# Antibody Fv design against a VapC family toxin

The target is a type II toxin-antitoxin system VapC family toxin from a Candidatus Pacearchaeota archaeon.

Target sequence: MEKVVRKICLDTDVLINMARDDSRTKEAIEAFDADFYTTTVNVFELWQGHRNGEETMELLEPLIKVGFDEKSAFTAGDIQRNLFNKGDVLDFRDLFIGAVCIRHDLELLTFNLKHFGRLKRFGLKLVRT

Starting Fv, numbered sequentially along each chain: VH: EVQLQQSGAELVKPGASVKLSCTASGFELDTYFIHWVKQRPEQGLEWIGRIFAVPDQAKYDPKFQGKATITADTSSNSAYLQLSSLTSEDTAVYYCSRPGGRDGRDYWGQGTLVTVSA VL: DIQMTQSPSSLSASLGGKVTITCKASQDAYWRKAWYQHKPGKGPRLLIHYFRKLQPGIPSRFSGSGSGRDYSFSISNLEPEDIATYYCLQKRSPMTFGGGTKLEIK

All structures and binding effects here are computed predictions that only experiments could confirm.

## Trial 1: VH R50Q, K59Y, P99T and VL K53R

VH Arg50 forms a salt bridge with target Glu58, VH Lys59 grazes Glu54, VH Pro99 rests against Glu61, and VL Lys53 meets Ala34. With all four replaced, the rank is essentially unchanged, so the starting design stays. VL Arg53 pairs with target Asp35 while VH Gln50 trades its salt bridge for hydrogen bonds, so gains and losses may cancel.

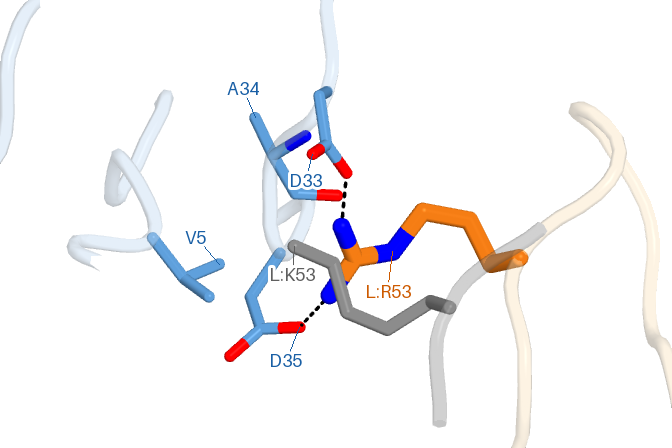
VL K53R near target Ala34 and Asp35, with the old side chain gray, the new orange and target residues blue. Dashes in these pictures mark polar contacts in a single prediction; the text follows the consensus of the predictions, so the two can differ.

## Trial 2: VH Q57S, A58I and VL R32W, K53R

VH Gln57 skims target Glu54 and VL Lys53 meets Ala34, while VH Ala58 and VL Arg32 lack steady contacts. The variant ranks higher and is carried forward. VL Trp32 lies against target Pro62 and Leu63, VH Ser57 meets Glu54, and VL Arg53 again pairs with Asp35. Covering hydrophobic surface with tryptophan plausibly helps, though no mutation is isolated.

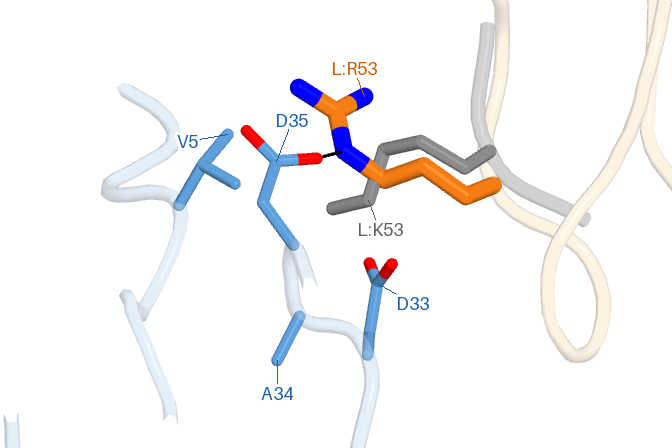
VL K53R beside target Val5, Ala34 and Asp35.

## Trial 3: VH F33S, S57A, G104L and VL Y50T

VH Phe33 covers target Met57, Glu58 and Glu61, and VL Tyr50 covers Phe36 and Pro62. VH Ser57 meets target Glu54, and VH Gly104 grazes Ile64. Computed binding holds level, and the mutations are dropped. VH Ser33 hydrogen-bonds to target Glu61 and VH Leu104 reaches Ile64, perhaps offsetting the two lost rings.

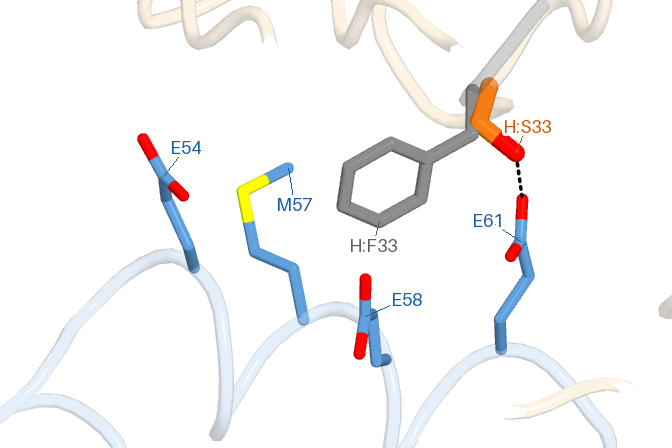
VH F33S beside target Met57, Glu58 and Glu61.

## Trial 4: VL Y30P and M95R

VL Tyr30 lies against target Asp21 and Lys26, while VL Met95 has no steady partner. Computed binding goes up sharply, making this the best design so far. VL Arg95 forms a salt bridge with target Glu61, and VL Trp32 adds contacts with Ile29 and the Leu59 backbone. The new charge pair is a likely contributor, although VL Pro30, which only grazes target Lys26, may help by shaping its loop.

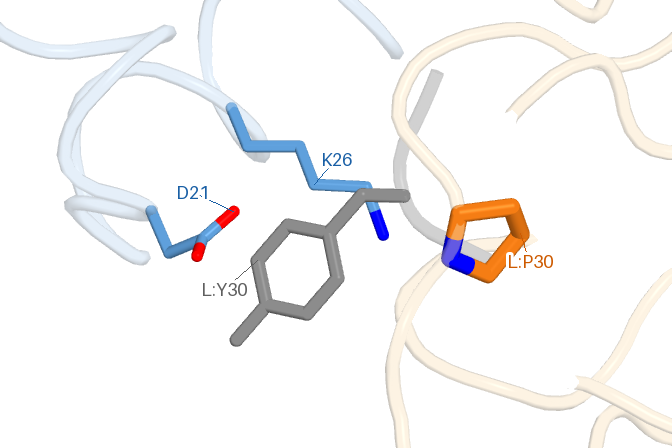
VL Y30P beside target Asp21 and Lys26.

## Trial 5: VH R50K and G100Q

VH Arg50 pairs with target Glu58, and VH Gly100 skims Glu61 and Pro62. This variant ranks lower. VH Lys50 keeps the salt bridge and VH Gln100 adds little. VL Gly68 loses a hydrogen bond to target Glu30, but the local contacts leave the decline unexplained.

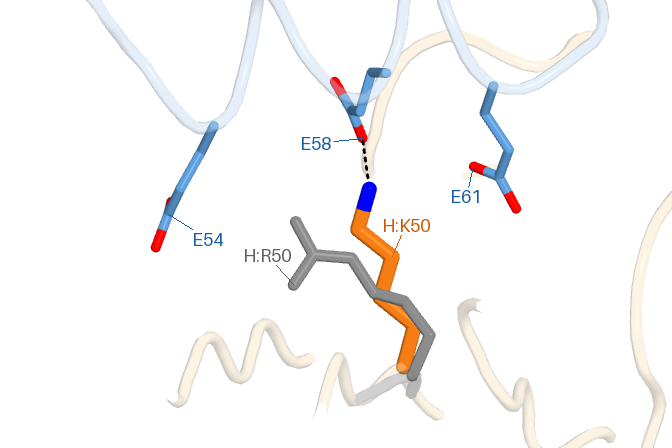
VH R50K beside target Glu54, Glu58 and Glu61.

## Trial 6: VH G101K and VL Y50M, R52S

VH Gly101 brushes target residues Glu61 to Ile64. VL Tyr50 hydrogen-bonds to the target backbone at Phe36 and Pro62, and VL Arg52 runs along Glu30 to Asp33. Computed binding goes down. VL Met50 lacks those hydrogen bonds and VL Ser52 retains only a bond to target Glu30, losses that probably outweigh VH Lys101 reaching target Lys65.

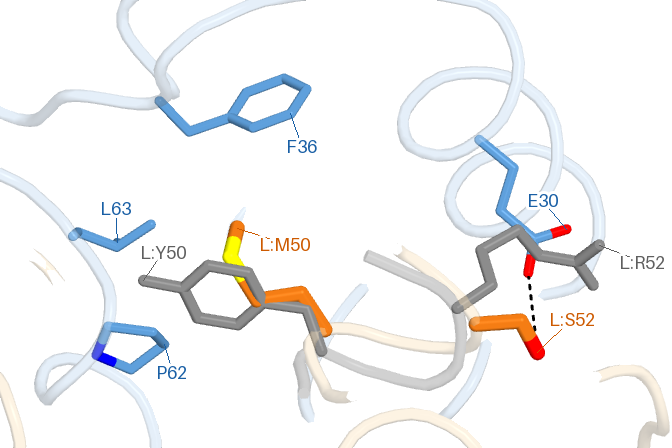
VL Y50M and R52S near target Glu30, Phe36 and Pro62, with the old binder overlaid on the new pose.

## Trial 7: VH G100I and VL W32F, Y50F, R52L

VL Trp32 sits among target Met18, Ile29, Pro62 and Leu63 and, like VL Tyr50 and Arg52, hydrogen-bonds to the target backbone. VH Gly100 makes only glancing contact. The result ranks far worse. VL Phe32 reaches only target Pro62, VL Leu52 disengages, and VL Phe50 packs without hydrogen bonding. Hydrophobic character alone seems insufficient where the target backbone offers polar partners.

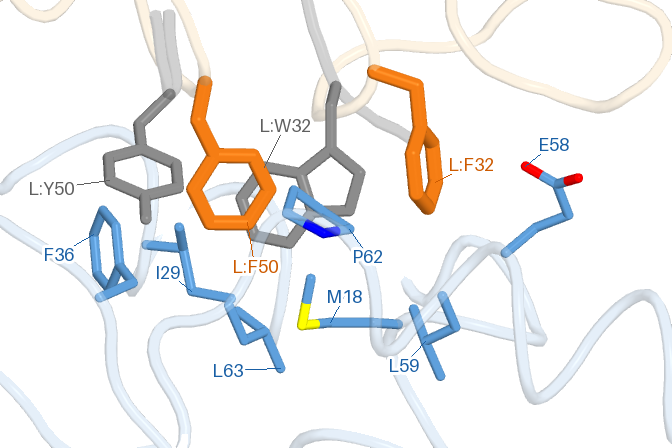
VL Y50F and W32F among target Met18, Ile29, Phe36 and Pro62.

## Trial 8: VH F52D, S57D and VL L54F

VH Phe52 rests on target Met57, VH Ser57 skims Glu54, and VL Leu54 grazes Asp33. Computed binding drops steeply. The complex cannot be modelled reliably, so its contacts are unknown. Adding two carboxylates near an acidic helix may cause repulsion.

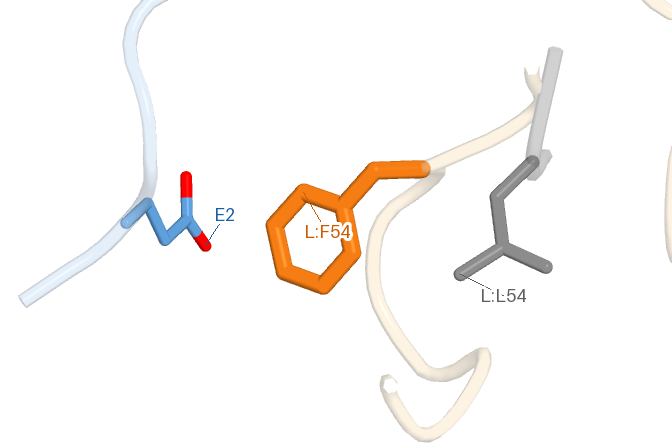
VL L54F with target Glu2, the variant overlaid on the earlier pose.

## Trial 9: VH P99L, R102P, G104K and VL Y50R

VH Pro99 meets target Glu61, VH Arg102 and Gly104 brush target Ile64, and VL Tyr50 holds Asp35, Phe36 and Pro62. The variant ranks much lower. VH Lys104 gains a salt bridge with target Asp35, but VL Arg50 loses Pro62 and VL Trp32 loses Leu63 and its backbone bond. Disturbing both aromatic sites probably costs more than the charge pair returns.

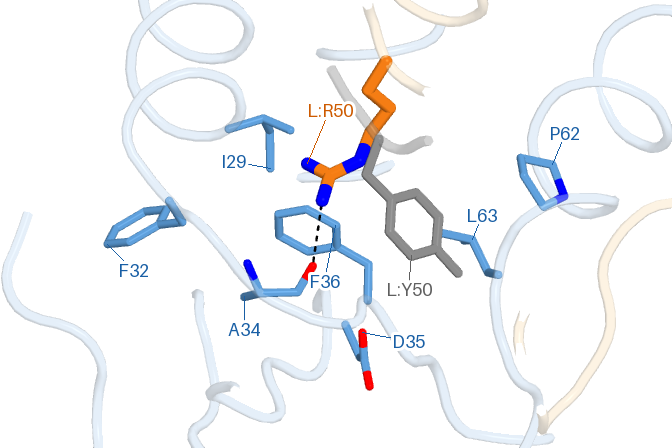
VL Y50R near target Ala34, Phe36 and Pro62.

## Trial 10: VH P55A, R102G and VL P30I

VH Pro55 has no steady contact, VH Arg102 skims target Ile64 and Lys65, and VL Pro30 grazes Lys26. The combination ranks better and becomes the best design so far. VH Ala55 now meets target Trp47, VL Ile30 lies against Lys26, and VH Phe33, His35 and Ser57 add contacts along the acidic helix. The gain may reflect closer packing in several places.

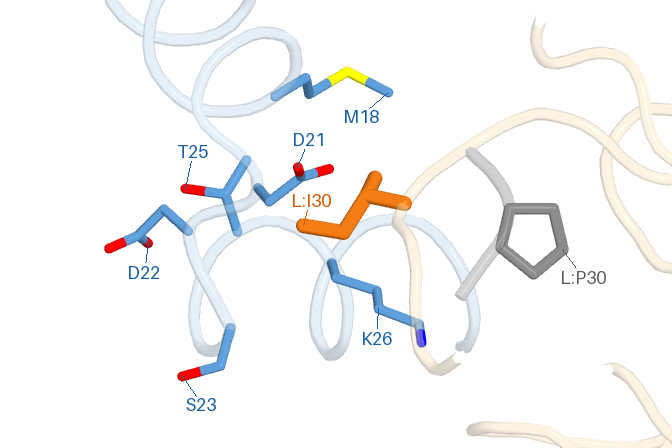
VL P30I near target Asp21 and Lys26, with the old binder overlaid on the new pose.

## Trial 11: VH T31D, G101P and VL W31V

VL Trp31 spans target Glu55, Glu58 and Leu59, VH Gly101 grazes Glu61, and VH Thr31 lacks a partner. Computed binding falls. Neither VL Val31 nor VH Asp31 makes steady contact, and VH Ala55 loses target Trp47. Valine is probably too small to cover what the indole did.

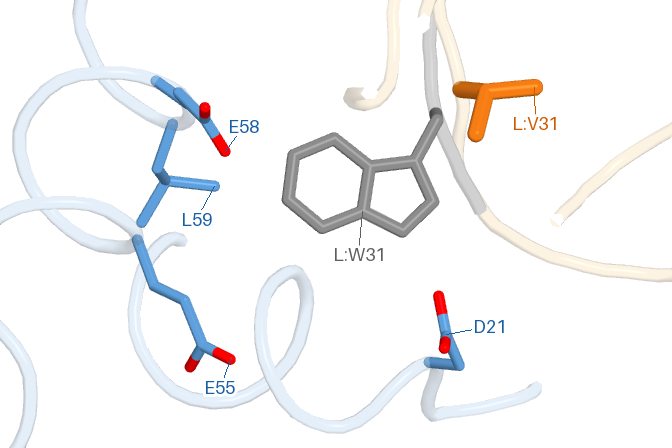
VL W31V beside target Glu55, Glu58 and Leu59.

## Trial 12: VH P99S and VL A29V

VH Pro99 sits against target Glu61, and VL Ala29 brushes Asp21. Together the mutations rank far lower. VH Ser99 hydrogen-bonds to target Glu61, VL Val29 has no steady partner, and VH Lys59 loses its salt bridge to Glu58. The damage may be indirect, through altered loop shape.

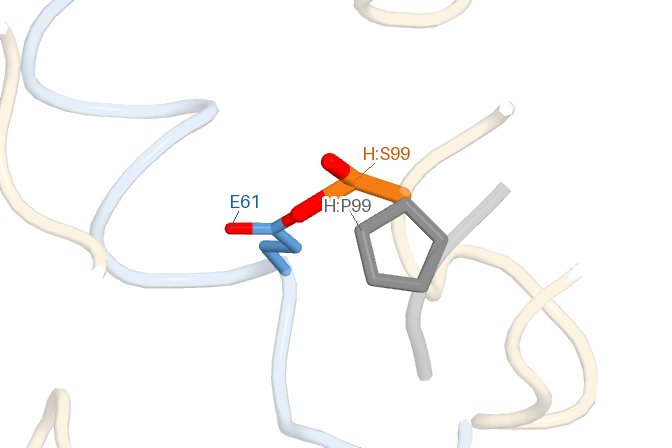
VH P99S beside target Glu61.

## Trial 13: VH F52Y and VL Q55E, S93G

VH Phe52 contacts target Met57, VL Ser93 hydrogen-bonds to Glu58, and VL Gln55 makes no steady contact. Computed binding goes down sharply. VH Tyr52 and VL Gly93 keep the same partners, but the pose shifts and VH Arg50 switches from target Glu58 to Glu54. That rearrangement may explain the fall, though its trigger is unclear.

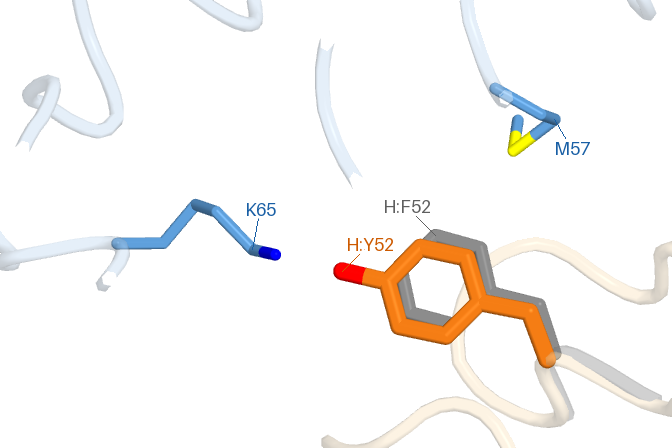
VH F52Y near target Met57 and Lys65, with the old binder overlaid on the new pose.

## Trial 14: VH E28T, P99S and D103G

VH Glu28 lacks a partner, VH Pro99 meets target Glu61, and VH Asp103 skims Ile64. The rank hardly moves, and the best design so far stands. VH Ser99 again hydrogen-bonds to target Glu61. Its tolerance here points to VL A29V as the problem in trial 12, unless the accompanying mutations compensate.

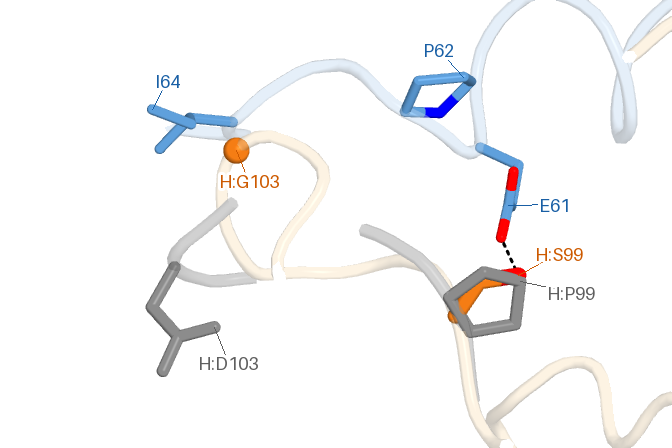
VH P99S and D103G near target Glu61, Pro62 and Ile64.

## Trial 15: VH H35S and VL R92S, R95Y

VH His35 hydrogen-bonds to target Glu61, while VL Arg92 and Arg95 form salt bridges with target Asp21 and Glu61, respectively. The mutated design ranks much worse. Both serines lose contact and VL Tyr95 only brushes target Glu61, suggesting that these carboxylates need polar partners that reach them.

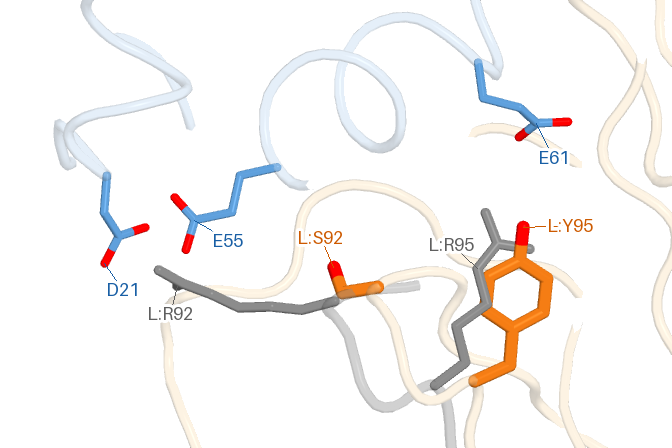
VL R92S and R95Y near target Asp21, Glu55 and Glu61.

## The final design and what the predictions favor

The best design overall comes from trial 10 and ranks far higher than the start. It carries VH P55A, Q57S, A58I and R102G with VL Y30I, R32W, K53R and M95R.

Final sequence: VH: EVQLQQSGAELVKPGASVKLSCTASGFELDTYFIHWVKQRPEQGLEWIGRIFAVADSIKYDPKFQGKATITADTSSNSAYLQLSSLTSEDTAVYYCSRPGGGDGRDYWGQGTLVTVSA VL: DIQMTQSPSSLSASLGGKVTITCKASQDAIWWKAWYQHKPGKGPRLLIHYFRRLQPGIPSRFSGSGSGRDYSFSISNLEPEDIATYYCLQKRSPRTFGGGTKLEIK

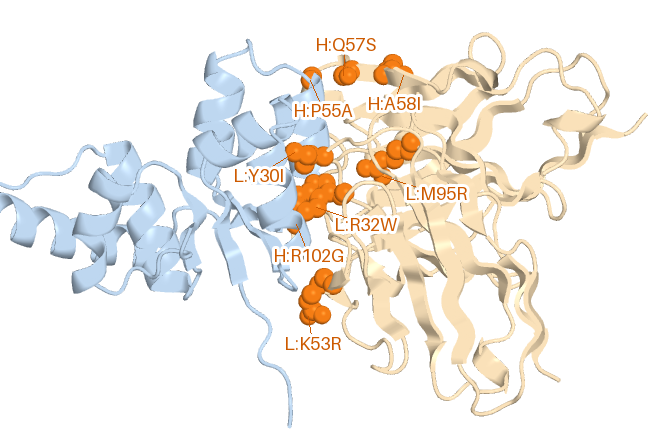
The final complex, with the target pale blue, the binder pale orange and side chains that differ from the start as orange spheres.

The predictions favor large aromatics on the target's hydrophobic patch, especially ones that also hydrogen-bond to its backbone: VL Trp32 among target Met18, Ile29, Leu59 and Leu63, and VL Tyr50 against Phe36 and Pro62. VL Trp31 and VH Phe52 extend the packing, joined by VL Ile30 and small side chains at VH 55 and 57.

They also favor cations and hydrogen-bond donors facing the target's acids: VL Arg95 and VH His35 for Glu61, VH Arg50, VH Lys59 and VL Ser93 for Glu58, VL Arg92 for Asp21, and VL Arg53 for Asp35.

Although the mutations come in groups, the predictions argue against acids at VH 52 and 57, smaller side chains at VL 31, 32 and 52, added bulk at VL 29, and stripping target Glu61 and Asp21 of their partners.